# Designing a minibinder for a Panagrolaimidae dynein light chain

The target is a dynein light chain from Panagrolaimidae.

Target sequence: MAPKVDTKPMIETSDMPKPMRDHAMRFVEPLILQQMSDDELANQLREAFDKAYGRGWNCLVGRDFGAYVQHEPRTLAFFYVDRTAVMIFKAK

Starting binder: MYERMSLEEKEREVDRLAEEYGLIGAEGIKRALRSGRRPPLIEADEAVVLAPPGALSASLPPVKIEDVREVSIEEFLELVEEAARR

The two are predicted to dock like this:
């Protein structure tokens, strides 16, 4: 028997309003758990945010990465689902 | 200035940049450094990303900075510091 690991989303850094951040996490969580490729996930989240909140969004998906980004205020979210890191922001 | 730094020195600089300038994902960068590989980096809107090879995907608009290239960790640290000072 293997122990079940509880993989709740974990926010590392965010200045994004909570409803918007929750939107991103709800969008990606099932896709990550279904093992969608990182390439497709990044594209789909970016497109969803462009549609919902206006154009100009950027999305990074991967493992073991970090970044320095210049973003509009209140547009950055960086969080984990399982071992997948997701960053989304709107560039200045 | 960052030339030929030890792994320990690089990790300290990552932590410094996170604390002083808001570098995001310091633990992920340090894990990548400990892997012993020099991952490809993505430069967009002066963002610089470190990741193990094949571990990062990006979806960016086609405007602004489109120069996606590999850089050394030393160059990455310099770029972050330069961007933060502007």

All structures and binding effects here, however plausible, are computed and not measured.

## L50W + A83L

With the starting binder as parent, L50W + A83L keeps predicted affinity near baseline. Strand position 50 hydrogen-bonds to target G66 through its backbone, which tryptophan does as well as leucine. Helical L83 keeps its contact with target Y68 and adds side-chain contact with Q70. Neither mutation is kept.

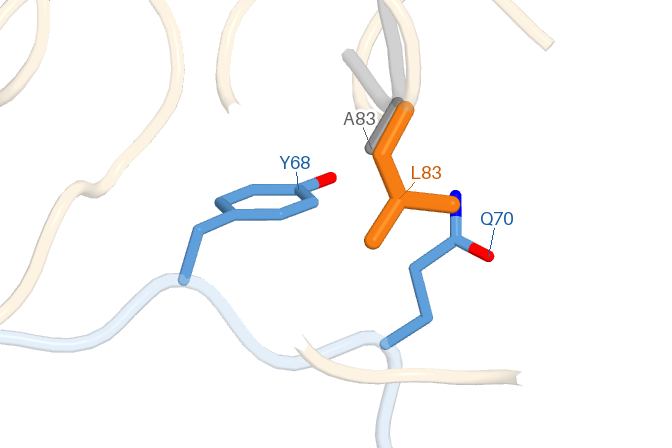
A83L beside target Y68 and Q70, with the old side chain gray, the new one orange and target residues blue. In every panel, a dashed line is a polar contact in that particular model; a bond that most other predictions lack is treated as absent in the text.

## A32R + V48S + L50Y

In the A32R + V48S + L50Y variant, modelled recognition of the target is intact. Strand positions 48 and 50 lose their backbone hydrogen bonds to target Y68 and G66, while R32 reaches the backbone of target R63 and D64. The changes may offset each other, and the parent stays.

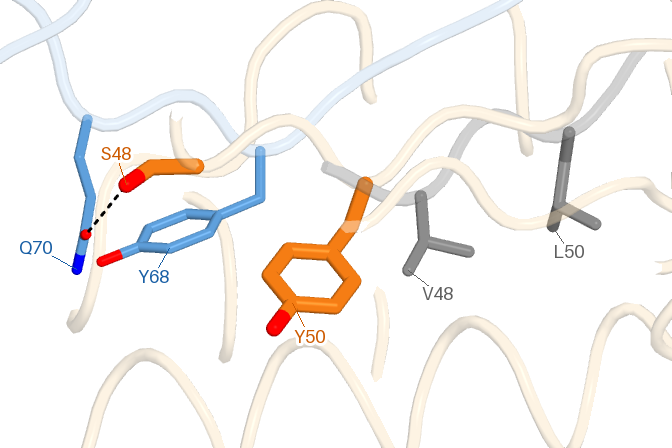
V48S and L50Y near target Y68 and Q70, with the old binder laid onto the new pose.

## G28K + A47Y + A58E

With G28K + A47Y + A58E, the binder is expected to bind less tightly. Helical K28 gains a salt bridge to target D64, and Y47 still touches target V69. However, strand residue E58 puts a negative charge beside target D39, and binder L23 loses its contacts. Repulsion is a plausible cause, though untested alone.

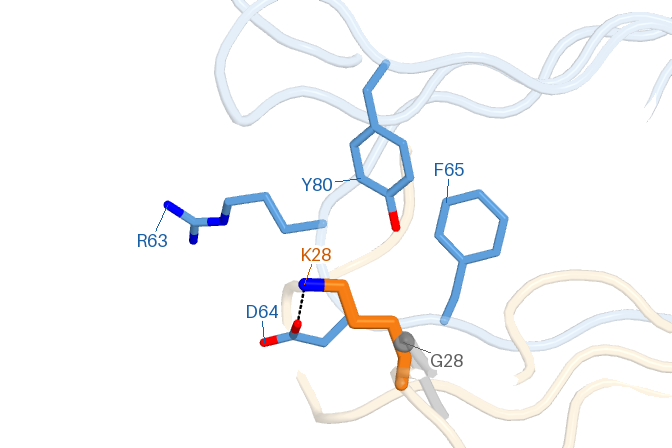
G28K with target R63, D64, F65 and Y80.

## G28S

Against the parent, G28S leaves predicted affinity about level. Glycine only grazes target D64 and F65, whereas serine hydrogen-bonds to both. Binder L23 and I24 give up some nonpolar contacts, perhaps cancelling the gain, and G28 stays.

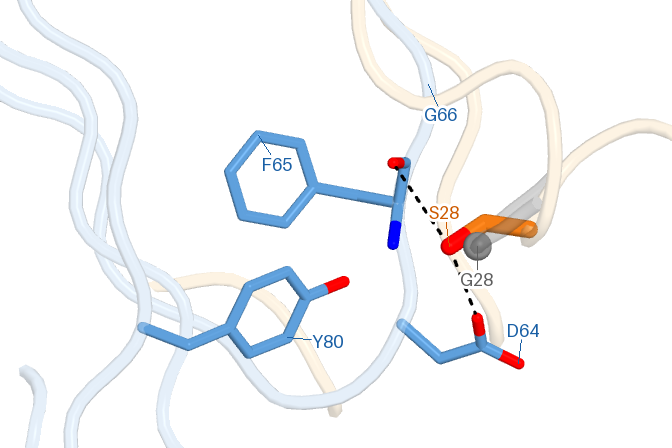
G28S with target D64, F65, G66 and Y80.

## L23Q

In the L23Q variant, modelled recognition is far poorer. The parent's loop leucine rests against target A67 and Y68, but glutamine yields no reliable complex to inspect. A polar amide probably suits this nonpolar patch badly.

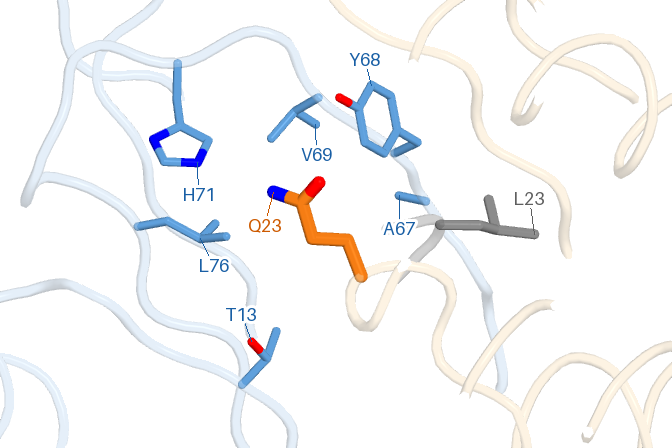
L23Q with target T13, A67, Y68, V69, H71 and L76.

## L23E

With L23E, the binder is expected to bind much less tightly. Again the model cannot place it with confidence. Shielding a carboxylate from water against target A67 and Y68 would be costly, which reinforces the case for leucine.

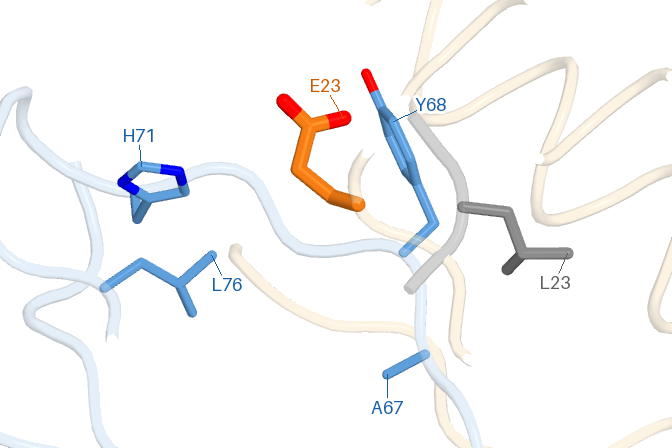
L23E laid onto the parent's pose, near target A67, Y68, H71 and L76.

## I24V + V80F

Relative to the parent, I24V + V80F lowers predicted affinity and leaves the pose uncertain. Binder I24 normally nestles against target L76, F78 and M87, while helical V80 meets target Y68. Valine may underfill the first site, or phenylalanine may crowd the second.

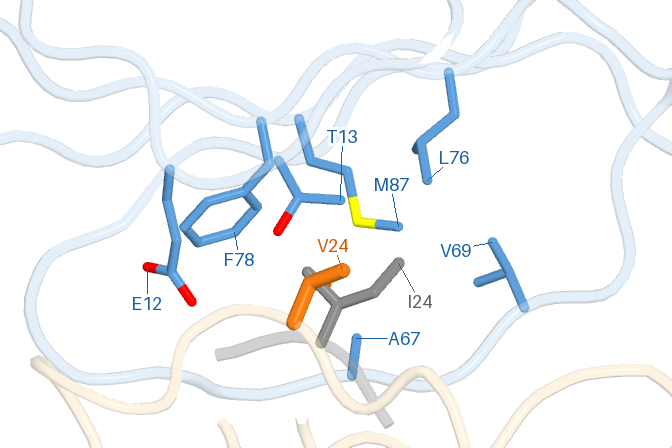
I24V among target E12, T13, A67, V69, L76, F78 and M87.

## L50H + S57T

In the L50H + S57T variant, modelled recognition is poorer. H50 keeps the backbone bond to target G66. Strand residue T57 still pairs with target V61 but loses serine's hydrogen bonds to target D39. Threonine's extra methyl may misalign the hydroxyl, although histidine could share the blame.

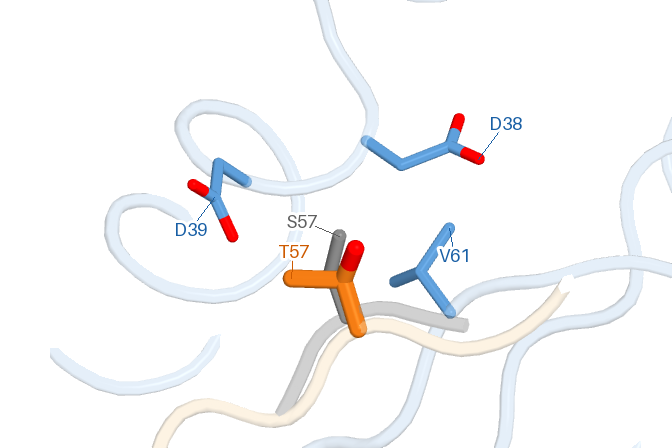
S57T with target D38, D39 and V61.

## L23A + P52D + S59P

With L23A + P52D + S59P, the binder is expected to bind far less tightly, and no dependable pose emerges. Each mutation is suspect. Alanine shrinks the nonpolar side chain at 23, and aspartate replaces a proline that touches acidic target D64. Proline at 59 lacks both the backbone NH for pairing with target C59 and the hydroxyl for bonding to target N43 and R46.

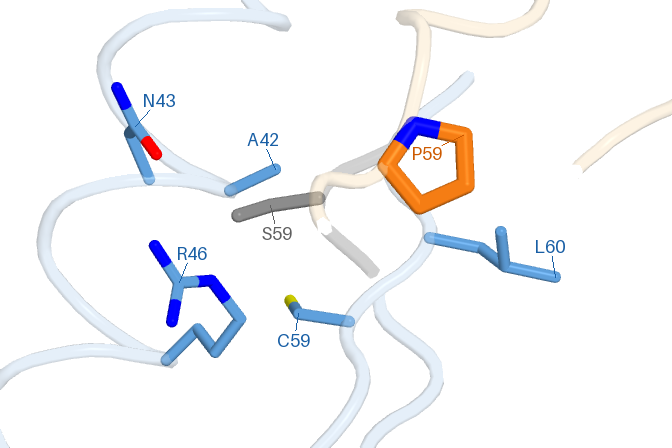
S59P with target A42, N43, R46, C59 and L60.

## I24H + R31H

Compared with the parent, I24H + R31H sharply lowers predicted affinity, with no trustworthy complex. Histidine is a polar substitute for I24 in its hydrophobic pocket. Being short and mostly neutral, it is also unlikely to reproduce helical R31's salt bridge to target D64 and hydrogen bond to target Y80.

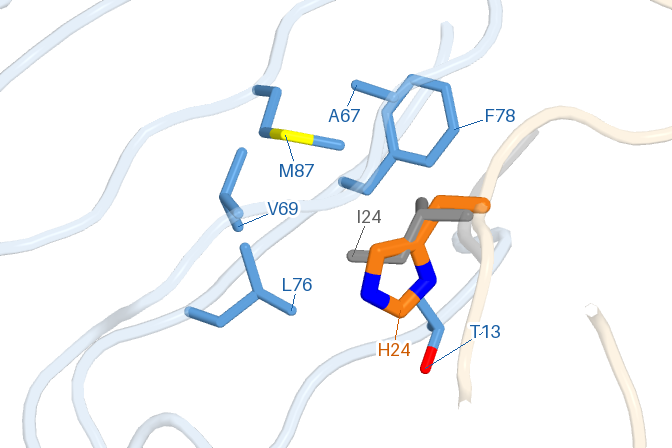
I24H among target T13, A67, V69, L76, F78 and M87.

## L50R + L60R + V80I

In the L50R + L60R + V80I variant, modelled recognition is far poorer and the binding mode is unresolved. Binder L60 lies against target N58, so an arginine there might be repelled by nearby target R46 and K92. The added charge at 50 or the extra bulk against target Y68 at 80 could also matter.

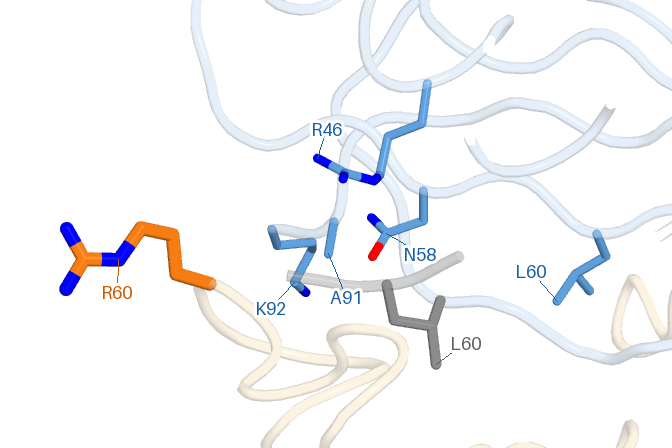
L60R laid onto the parent's pose, near target R46, N58, L60, A91 and K92.

## A51I + P62G

With A51I + P62G, the binder is expected to bind more tightly, and this design becomes the parent. Loop residue P62 has no lasting target contact, but G62 forms a backbone hydrogen bond to target N58, possibly thanks to its flexibility. Strand position 51 loses its contact with target F65, and binder L23 loses its contacts too. Glycine is the likelier contributor, but it is not tested alone.

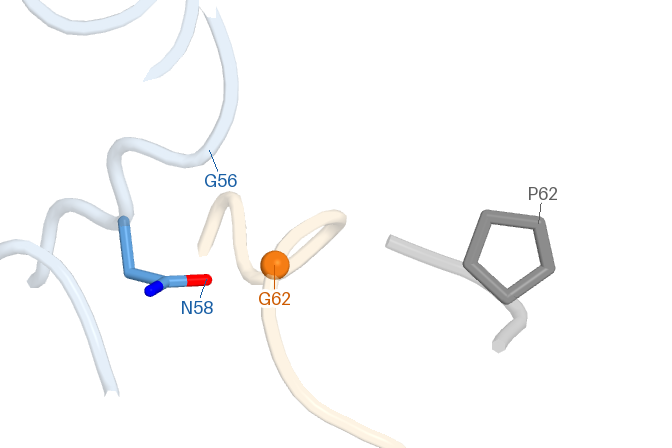
P62G near target G56 and N58, with the old binder laid onto the new pose.

## E46L + A83G

Against the new parent, E46L + A83G lowers predicted affinity. Loop residue E46 pairs its backbone with target Q70 and touches A91, while leucine trades these for target V69 and F89. G83 loses alanine's contact with target Y68 and may also loosen its helix. Both mutations are dropped.

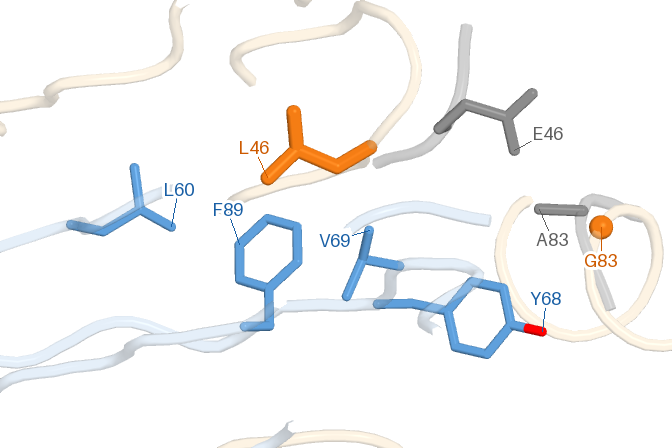
E46L and A83G with target L60, Y68, V69 and F89, the old binder laid onto the new pose.

## V48L

In the V48L variant, modelled recognition is better, so L48 joins the parent. The backbone bond to target Y68 is unchanged, and binder Y21 and A47 actually lose contacts. The contacts do not explain this gain.

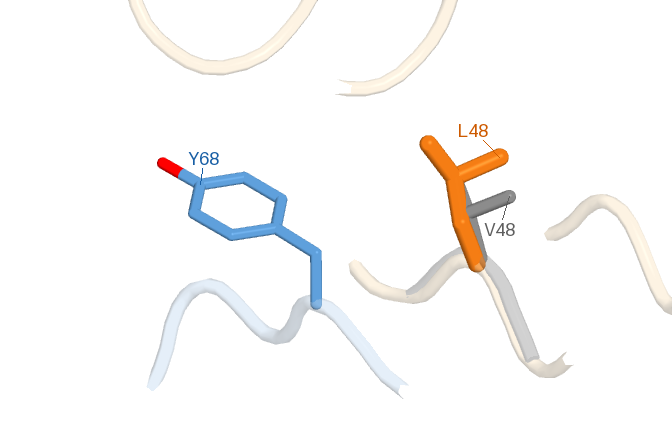
V48L beside target Y68.

## L60M

With L60M, the binder is expected to bind less tightly. Methionine touches target N58 and L60 just as leucine does, so the contacts offer no reason for the drop. The parent keeps leucine.

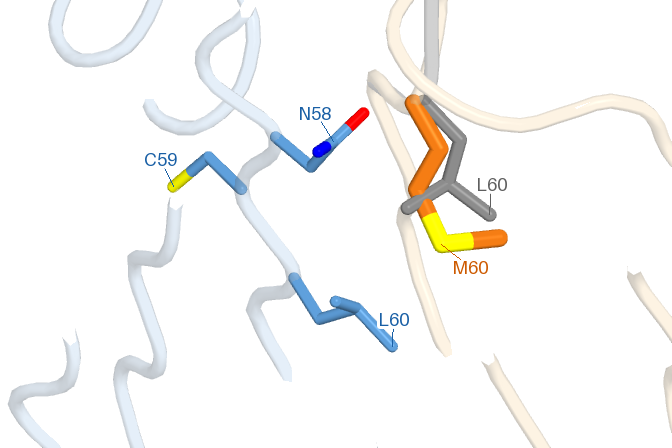
Binder L60M with target N58, C59 and L60.

## A47D + A55K

Relative to the parent, A47D + A55K greatly lowers predicted affinity. Strand residue A47 only brushes target Y68, V69 and F89, and aspartate loses even that. K55 stays peripheral, near target R63. Binder E46 also loses its backbone bond to target Q70, suggesting that a charge beside this nonpolar surface disturbs the strand, though lysine may contribute.

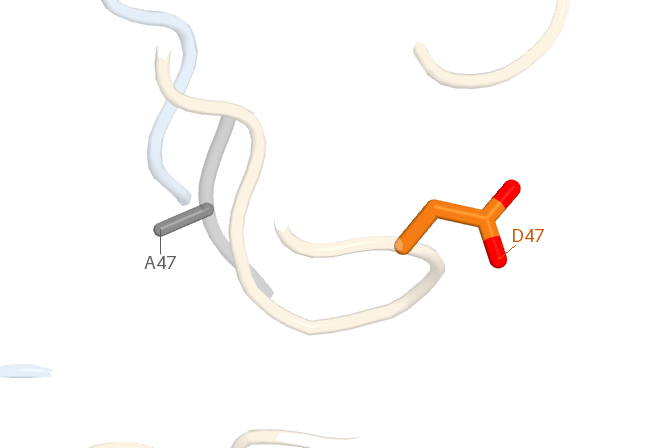
A47D with the old binder laid onto the new pose and no target residue close enough to draw.

## P40Q + I51A + L60M

In the P40Q + I51A + L60M variant, modelled recognition is better, and all three mutations enter the parent. Restored A51 touches target F65 again, binder L23 returns to target A67 and Y68, and I24 regains target L76. Position 40 has no stable target contact before or after, and M60 keeps leucine's partners. Since L60M alone is unfavorable in the previous parent, the gain probably comes from the other mutations or from the combination.

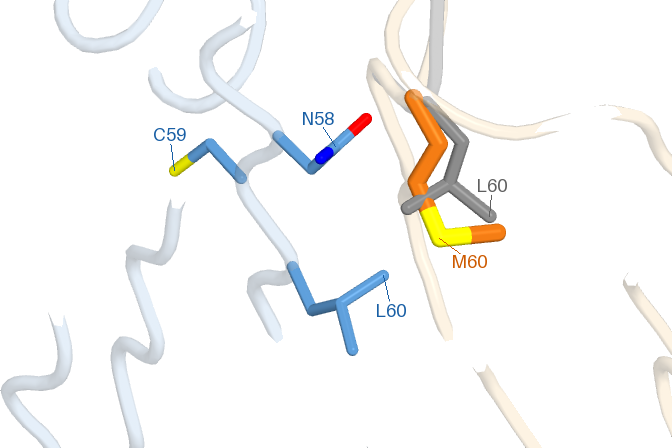
Binder L60M in this triple mutant, with target N58, C59 and L60.

## L48D + M60L

With L48D + M60L, the binder is expected to bind much less tightly. D48 keeps the backbone bond to target Y68, and position 60 keeps its partners. However, binder L23 loses target A67 and Y68, and binder V63 loses its bond to target N58. Earlier parents carry L60, so I suspect the aspartate, a poor strand former that puts charge beside an aromatic ring. The parent stays.

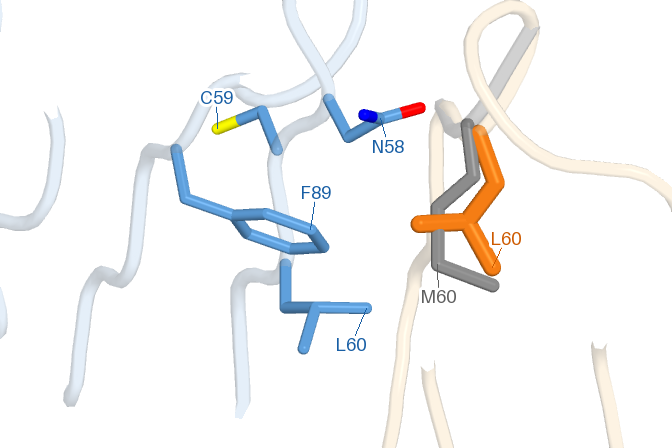
Binder M60L with target N58, C59, L60 and F89.

## What this target wants

The best design carries P40Q + V48L + L60M + P62G. It is predicted to bind far better than the starting binder, with a confidently modelled interface.

Final binder: MYERMSLEEKEREVDRLAEEYGLIGAEGIKRALRSGRRPQLIEADEALVLAPPGALSASMPGVKIEDVREVSIEEFLELVEEAARR

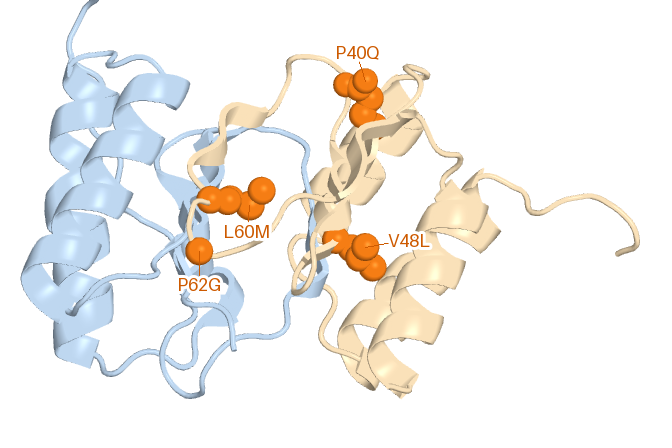
The final complex, with the target pale blue, the binder pale orange and side chains that differ from the start as orange spheres.

The predictions favor a binder that pairs its backbone with two target strands. Binder E46, L48 and L50 meet target Q70, Y68 and G66, while S57 and S59 meet target V61 and C59. Leucine is preferred at 48, position 50 tolerates large aromatics, and a small A51 appears to suit target F65.

Around that framework, the models favor nonpolar side chains: L23 against target A67 and Y68, I24 against target L76, F78 and M87, and V80, A83 and A84 over target Y68. The polar contacts to preserve are R31 with target D64 and Y80, S57 with target D39, and S59 with target N43 and R46. Glycine at 62 accompanies new backbone bonding to target N58, while leucine versus methionine at 60 remains unsettled.

The clearest thing to avoid is glutamine or glutamate at 23. On weaker evidence from combined mutations, the predictions also disfavor acids at 47, 48 and 58, histidine at 24 or 31, proline at 59 and arginine at 60.